The target is a DsrE/DsrF-like family protein from Methylacidimicrobium.

Target sequence: MPGPPSPKQICLLLTVDRRSERFASFLQALEERRKQGDLVYLYCLDEGIREIDSFIPQAGPQLRLFGCAYAAMRRSLPRNPEVLYGGLGLLADLISGTDELLAF

Starting nanobody (VHH), numbered sequentially along the chain: EVQLVESGGGVVQPGGSLRLSCAASGFTFRISLMSWVRQAPGKGPEWVSAIFGGVGSIYYADSVKGRFTISRDNSKNTLYLQMNSLRPEDTALYYCAKDATPGWDLAKLISSQGTLVTVSS

In silico complex, binder last:
């Protein structure tokens, strides 16, 4: 008996800010996965942490936001109370717990 | 289909303890961010705590740190919340939720009946 298709759980790692050409590739991948109905776990680290606040309006059932605490601290960025921040344990959970990993 | 069933609520005096349980089915429990959310009378939903299943990253709202302990048993697909040193302001309907985070529209993630906790003298 056929069941409904299950959405994929996709971890997107964002390491660059909007000045990089890879940021455009990231946005394209994000849009494609959301249109496919996939569940996106977005982890922002390195320079990508600078962009995390811009995605808060899009957060919801299909886009969950996570940030690297170390990257934010090194850049003197305030932590946004609407984001879950972590380190290696959080990254390990996201990598091991999703169906695909795409890095930018 | 995701199904979440809470239990363990009740009436308790200030300073008391309760242990809530949430039986989960219909999704891969071990990899999910599982959360507790509560809604006090006349207020909107408030995120309380979350736990990942992998390495076991754990998060708490400031209002419950040191008093509440979240845990999970992946072999039983069950999420727990141990609530100690309960206060009248902890009175609420408690829900478990999949993937709830603090800055999110929590009402859209609640898919269950909840379990009522009343703290009164």
């Amino acid at each position: 008996m056929p069941g409904p298709p299950s959405p994929k759980q996709i971890c997107l790692l964002l390491t660059v800010d909007r000045r990089s050409e890879r940021f455009a590739s990231f946005l394209q991948a994000l849009e494609e996965r959301r249109k496919q109905g996939d569940l996106v776990y977005l982890y922002c680290l390195d320079e990508g942490i600078r962009e995390i606040d811009s995605f808060i309006p899009q957060a919801g059932p299909q886009l969950r936001l996570f940030g690297c605490a170390y990257a934010a601290m090194r850049r003197s960025l305030p932590r946004n109370p609407e984001v879950l921040y972590g380190g290696l344990g959080l990254l390990a959970d996201l990598i091991s717990g999703t169906d695909e990993l795409l890095a930018f | 289909e995701v199904q979440l069933v809470e239990s363990g609520g009740g009436v308790v005096q200030p300073g008391g303890s309760l242990r809530l349980s949430c039986a989960a089915s219909g999704f891969t429990f071990r990899i999910s961010l599982m959360s507790w959310v509560r809604q006090a009378p006349g207020k909107g939903p408030e995120w309380v705590s979350a736990i990942f299943g992998g390495v076991g990253s754990i998060y708490y709202a400031d209002s419950v740190k040191g008093r509440f302990t979240i845990s999970r048993d992946n072999s039983k697909n069950t999420l727990y919340l141990q609530m100690n040193s309960l206060r009248p302001e902890d009175t609420a309907l408690y829900y478990c939720a999949k993937d709830a985070t603090p800055g999110w529209d929590l009402a859209k993630l609640i898919s269950s009946q909840g379990t009522l906790v009343t703290v009164s003298s």

All structures and binding effects are computed predictions, not measurements, and may be in error.

## Variant 1: G54W and S57M

Binder Gly54 and Ser57 both hydrogen-bond to target Asp93 through their backbones, and the serine adds a side-chain bond. Introducing G54W and S57M gives a decline in predicted binding, so the starting design remains the parent sequence. The variant cannot be placed reliably on the target. Bulkier side chains may disturb the loop around Asp93, and methionine lacks the serine hydroxyl, but the two effects cannot be separated.

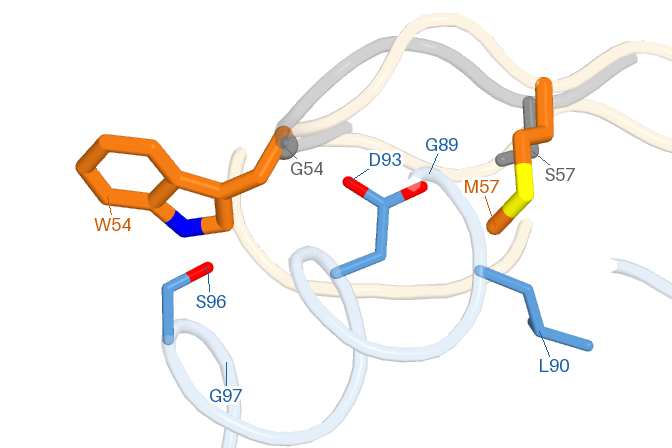
G54W and S57M overlaid on the parent's pose near target Gly89, Leu90 and Asp93, with old side chains gray, new ones orange and target residues blue. These views use one predicted model apiece and draw its polar contacts as dashes; the text goes by what most predictions agree on, which may be fewer bonds.

## Variant 2: D99E and G103H

Binder Asp99 forms a hydrogen bond with target Tyr41 and a salt bridge with Arg64, while binder Gly103 only grazes target Glu82. Should the binder carry D99E and G103H, its affinity is predicted to fall, and the pair is set aside. No dependable complex emerges. Glutamate preserves the charge, so its extra length or the bulk of histidine may be responsible.

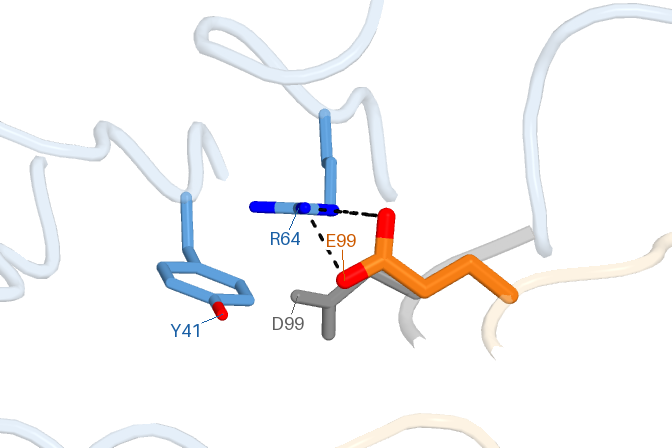
D99E beside target Tyr41 and Arg64.

## Variant 3: D99W

D99W alone replaces the binder aspartate that engages target Tyr41 and Arg64. Under this replacement, modelled affinity moves downward, and the parent sequence stands. The binding geometry is uncertain, but a large, uncharged indole probably suits this polar site less well than a short carboxylate.

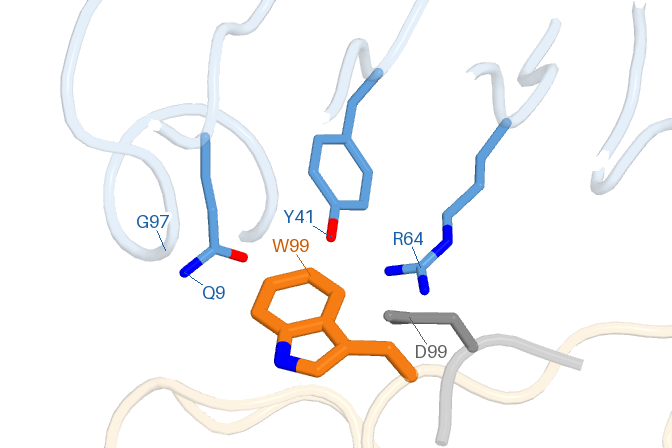
D99W among target Gln9, Tyr41, Arg64 and Gly97.

## Variant 4: I31R and S57T

Binder Ile31 makes only marginal contact with target Ser96 and Gly97, and binder Ser57 bonds to target Asp93. Introducing I31R and S57T gives a large improvement in predicted binding, and this variant becomes the parent sequence.

Arg31 lies against target Gly97, hydrogen-bonds to its backbone and forms a salt bridge with the target's own Asp99. Thr57 keeps both kinds of bond to Asp93, and binder Tyr59 gains packing and a hydrogen bond at target Tyr85, although binder Val55 no longer rests on Asp93. The gain may reflect the new charge pair, a loop steadied by the branched threonine, or both.

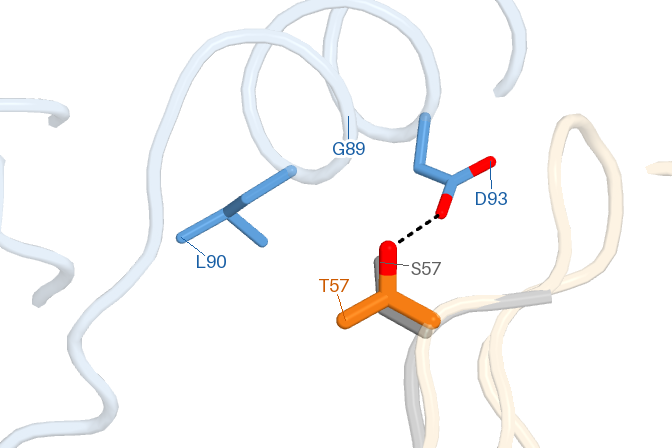
S57T beside target Gly89, Leu90 and Asp93.

## Variant 5: F52V and Y59W

Binder Phe52 sits against target Phe66, Leu90, Asp93 and Leu94, while binder Tyr59 contacts target Leu84 and Tyr85. Should the binder carry F52V and Y59W, its affinity is expected to fall sharply, and neither replacement is kept.

Val52 reaches only Asp93. Trp59 retains the hydrogen bond to the Tyr85 backbone and touches Phe66, Leu84 and Leu90. This added packing plausibly fails to make up for the ring lost from the hydrophobic patch, though tryptophan may carry a cost of its own.

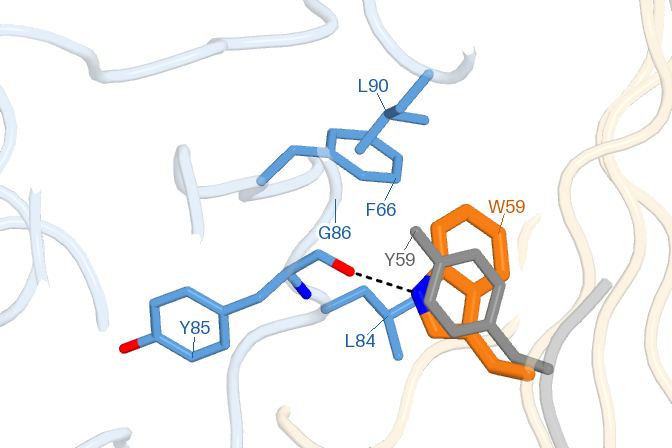
Y59W among target Phe66, Leu84, Tyr85 and Leu90.

## Variant 6: Y59I and P102M

Binder Tyr59 and Pro102 both lean on target Leu84, and the tyrosine also bonds to the backbone of target Tyr85. Under Y59I and P102M, computed affinity moves steeply downward, and the parent sequence is retained. With no trustworthy placement of the variant, contacts cannot explain the result. Removing both an aromatic ring and a rigid proline may undo the fit around Leu84.

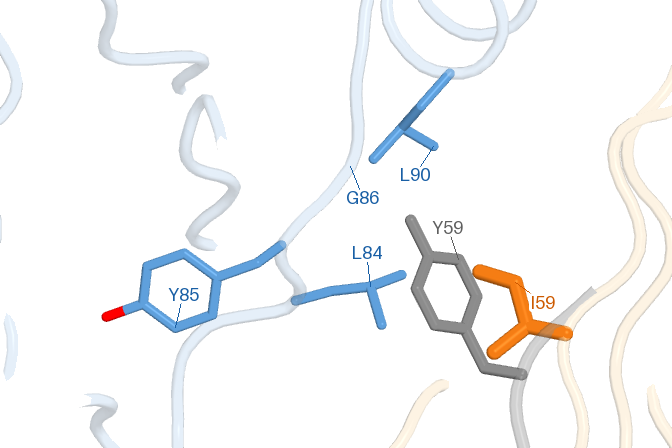
Y59I near target Leu84, Tyr85 and Leu90.

## Variant 7: Y59F and W104D

Binder Tyr59 engages target Leu84 and Tyr85, and binder Trp104 covers target Gly60, Pro61 and Arg64. Introducing Y59F and W104D improves predicted binding, and both pass into the parent sequence.

Phe59 gives up the bond to Tyr85 and settles against Leu84 and Leu90. Binder Thr57 now also touches Leu90 and bonds to the backbone of target Gly89. Asp104 forms a salt bridge with Arg64 as binder Asp99 loses its own. Since that bridge is merely exchanged, closer seating on the target helix is a plausible source of the gain, though this variant alone cannot establish it.

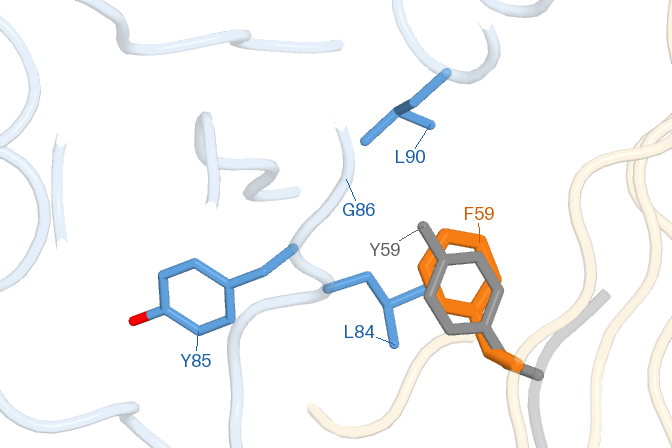
Y59F near target Leu84, Tyr85 and Leu90.

## Variant 8: V55R and F59Y

Binder Val55 bonds to target Asp93 through its backbone, and binder Phe59 spans target Leu84 and Leu90. Should the binder carry V55R and F59Y, its predicted affinity falls, and the parent sequence stands.

Arg55 keeps the backbone bond but forms no salt bridge, and Tyr59 trades Leu90 for target Tyr85. Binder Gly54 loses its bond to Asp93, and binder Thr57 loses its Gly89 bond and Leu90 packing. A looser hold on the target helix is the likely cause, and either replacement could contribute.

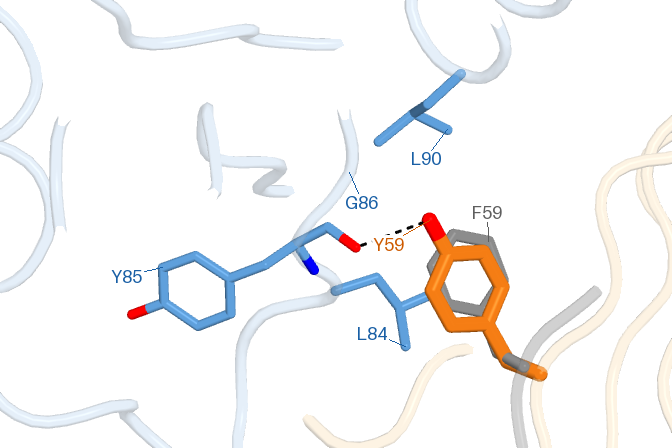
F59Y near target Leu84, Tyr85 and Leu90.

## Variant 9: D104Y

Binder Asp104 is paired with target Arg64 in a salt bridge. Under D104Y, modelled affinity hardly moves, and the parent sequence keeps aspartate. Tyr104 lies across target Gly60, Pro61 and Arg64, while binder Lys98 gains a hydrogen bond to target Gln9 and binder Thr101 reaches Arg64. These contacts appear to offset the lost bridge, suggesting that position 104 does not require a charge.

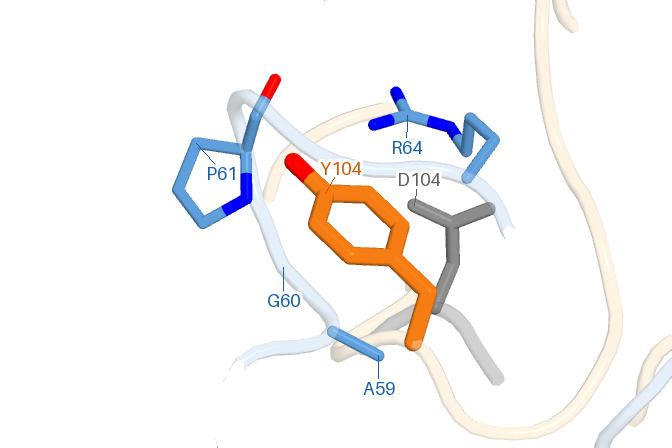
D104Y beside target Gly60, Pro61 and Arg64.

## Variant 10: P102R

Binder Pro102 rests on target Glu82 and Leu84. Introducing P102R gives a large decline in predicted binding, and proline is retained. Arg102 contacts only target Pro81, with no salt bridge to Glu82. Further away, binder Gly54 and Thr57 lose their respective bonds to target Asp93 and Gly89. Proline probably supplies both a compact contact and a loop shape on which the wider interface depends.

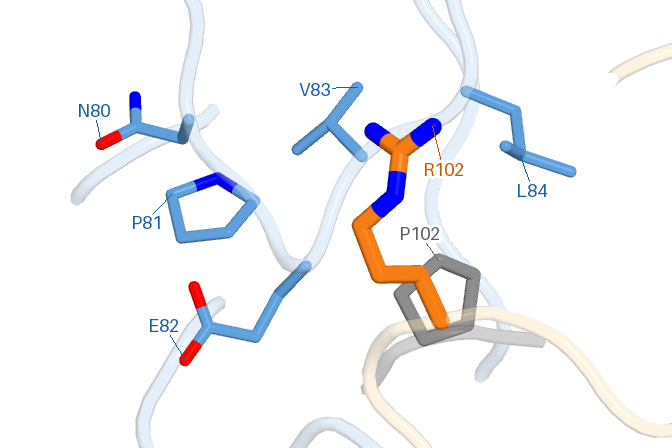
P102R near target Pro81, Glu82 and Leu84.

## Variant 11: F59Y

F59Y alone adds a hydroxyl to the binder ring that contacts target Leu84 and Leu90. Should the binder carry it, affinity is predicted to fall, so the parent sequence keeps phenylalanine.

Tyr59 again touches target Tyr85 and bonds to its backbone, but neither it nor binder Thr57 packs against Leu90. This comparison isolates a preference for phenylalanine in this background, and suggests that the hydrogen bond is worth less than the packing it displaces.

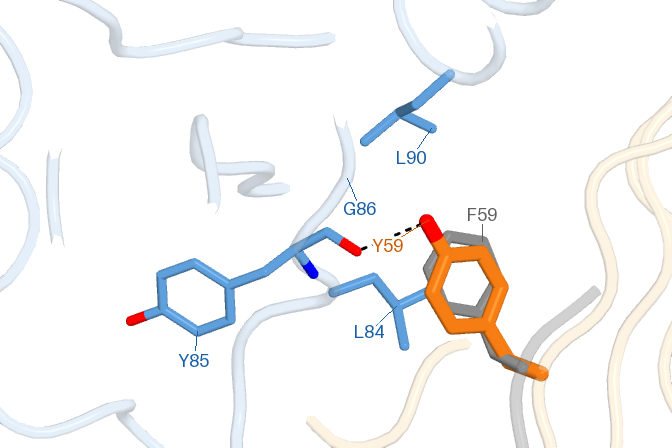
F59Y beside target Leu84, Tyr85, Gly86 and Leu90.

## Variant 12: R31Y

In the current parent sequence, binder Arg31 bonds to the backbone of target Thr98 and forms a salt bridge with target Asp99. Under R31Y, computed affinity stays about level, and arginine is kept. Tyr31 makes neither interaction and instead lies against target Ser96. This site seems to accept packing in place of polar contacts, so the salt bridge appears dispensable.

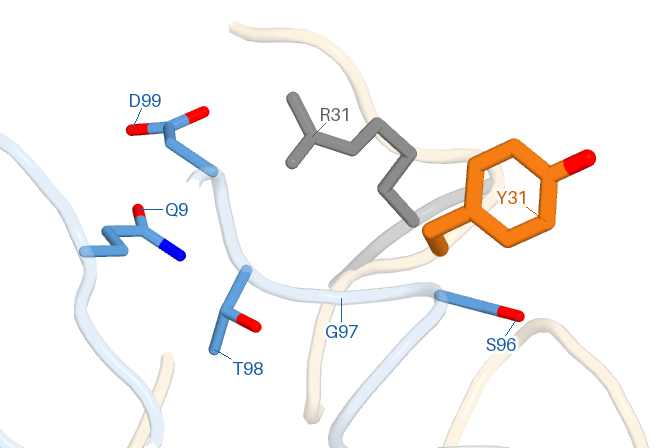
R31Y near target Ser96, Gly97, Thr98 and Asp99.

## Variant 13: D104V

D104V removes the binder carboxylate that pairs with target Arg64. Introducing it gives an improvement in predicted binding, and the variant becomes the parent sequence.

Val104 nestles against target Gly60 and Arg64. Binder Phe52 gains contact with target Tyr41, binder Asp99 with target Leu39, and binder Lys98 bonds to target Gln9. Tyrosine at 104 also brings the Gln9 bond without a net gain, so the advantage may lie in a smaller nonpolar side chain that lets neighboring residues sit closer.

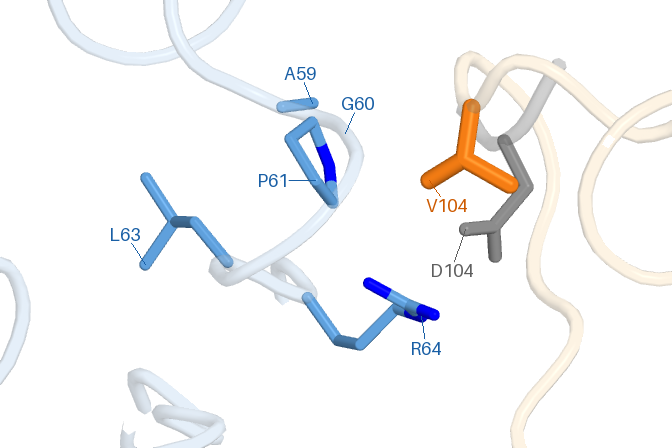
D104V beside target Gly60, Pro61 and Arg64.

## Variant 14: K98D and G103Y

Binder Lys98 hydrogen-bonds to target Gln9, and binder Gly103 just brushes target Ala59 and Glu82. Should the binder carry K98D and G103Y, its affinity is expected to fall markedly, and the parent sequence is unchanged.

Asp98 finds no lasting partner on the target, while Tyr103 meets target Pro81 and Glu82. Binder Asp99 regains its salt bridge with target Arg64, but packing contacts with target Leu39, Tyr41 and Phe66 are lost. The charge reversal, the loss of a flexible glycine, or both may reshape this binder loop.

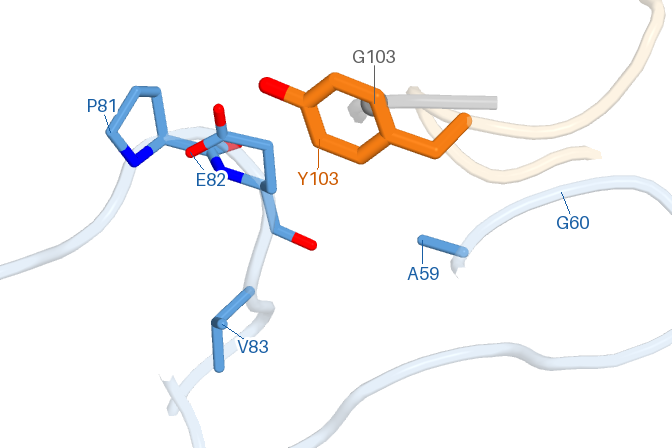
G103Y among target Ala59, Pro81 and Glu82.

## Variant 15: V55M and F59L

Binder Val55 offers a backbone bond to target Asp93, and binder Phe59 covers target Leu84 and Leu90. Under V55M and F59L, predicted affinity moves downward, and neither is carried forward.

Met55 keeps the bond and adds contact with target Gly89, but Leu59 reaches only Leu84. Binder Gly54 loses its Asp93 bond, and binder Phe52 parts from target Tyr41. Leucine may be too small to span the patch, although an effect of methionine cannot be excluded.

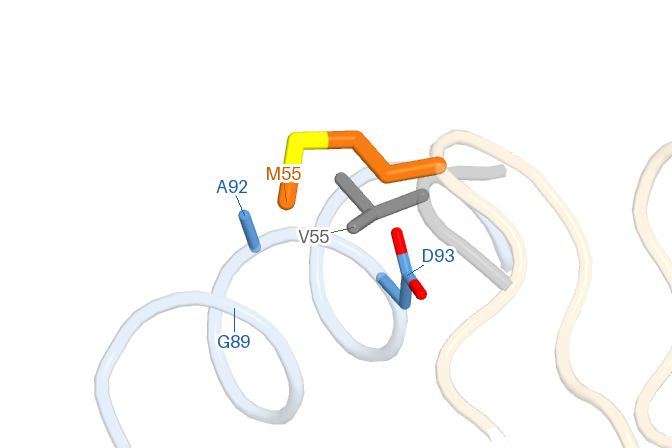
V55M near target Gly89, Ala92 and Asp93.

## Variant 16: P102W

P102W replaces the binder proline seated on target Glu82 and Leu84. Introducing it gives a large drop in modelled binding, and the parent sequence stands. Despite its size, Trp102 only skims target Pro81, Glu82 and Leu84. Binder Trp47, Phe52 and Gly54 lose their respective interactions with target Leu84, Tyr41 and Asp93. As with arginine, a large side chain seems unable to reproduce the fit of proline.

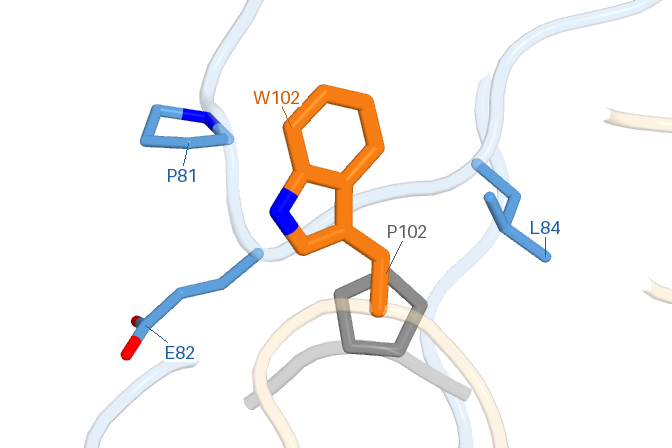
P102W near target Pro81, Glu82 and Leu84.

## Variant 17: G54S and F59Y

Binder Gly54 bonds through its backbone to target Asp93, and binder Phe59 touches target Leu84 and Leu90. Should the binder carry G54S and F59Y, its predicted affinity holds roughly steady, and the parent sequence is retained.

Ser54 preserves the backbone bond, and Tyr59 again exchanges Leu90 for target Tyr85. Binder Val55 gains packing against Asp93, while binder Phe52 loses target Tyr41. Unlike with F59Y alone, binder Thr57 stays on Leu90, so serine may offset the cost of tyrosine by supporting this loop.

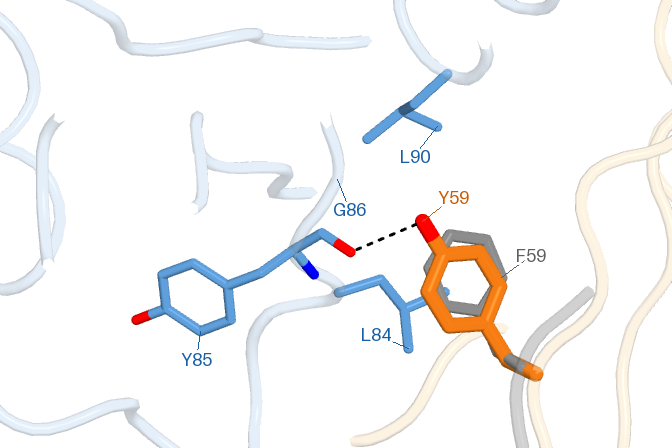
F59Y among target Leu84, Tyr85, Gly86 and Leu90.

## Final design and interface preferences

The best design overall is variant 13, which carries I31R, S57T, Y59F and W104V relative to the start and is predicted to bind far better, with a confidently modelled interface.

Final sequence: EVQLVESGGGVVQPGGSLRLSCAASGFTFRRSLMSWVRQAPGKGPEWVSAIFGGVGTIFYADSVKGRFTISRDNSKNTLYLQMNSLRPEDTALYYCAKDATPGVDLAKLISSQGTLVTVSS

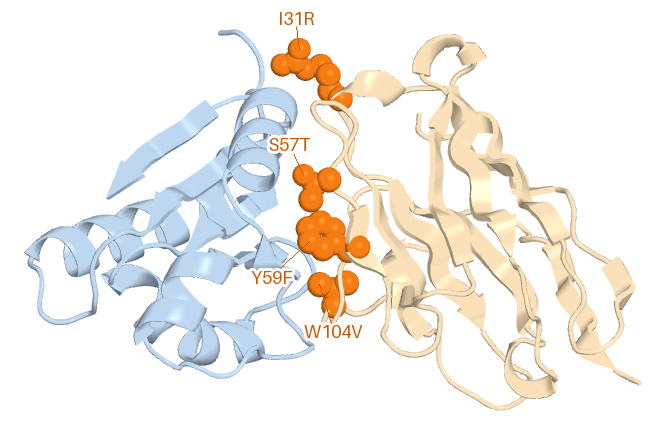
The whole final complex, with the target pale blue, the binder pale orange and side chains that differ from the start as orange spheres.

The predictions favor a binder that covers the hydrophobic surface of target Phe66, Leu84, Leu90 and Leu94 while surrounding target Asp93 with hydrogen bonds. Phenylalanines at binder positions 52 and 59 provide the cover, and the backbone of residues 54 to 57 provides the bonds, with a small residue at 54 and threonine adding its hydroxyl at 57. In the other main binder loop, they favor aspartate at 99 facing target Tyr41 and Arg64, proline at 102 against target Leu84, and a compact nonpolar valine at 104. Binder position 31 accepts arginine or tyrosine.

The clearest replacements to avoid are large side chains at binder position 102 and tryptophan at 99. Tyrosine at 59 is disfavored except alongside Ser54. Shrinking Phe52, placing aliphatic residues at 59, adding bulky side chains at 54, 55, 57 or 103, and reversing the charge at 98 all accompany lower predicted affinity, though only in paired replacements. Overall, the models favor preserving close packing across the interface over adding an isolated hydrogen bond or salt bridge.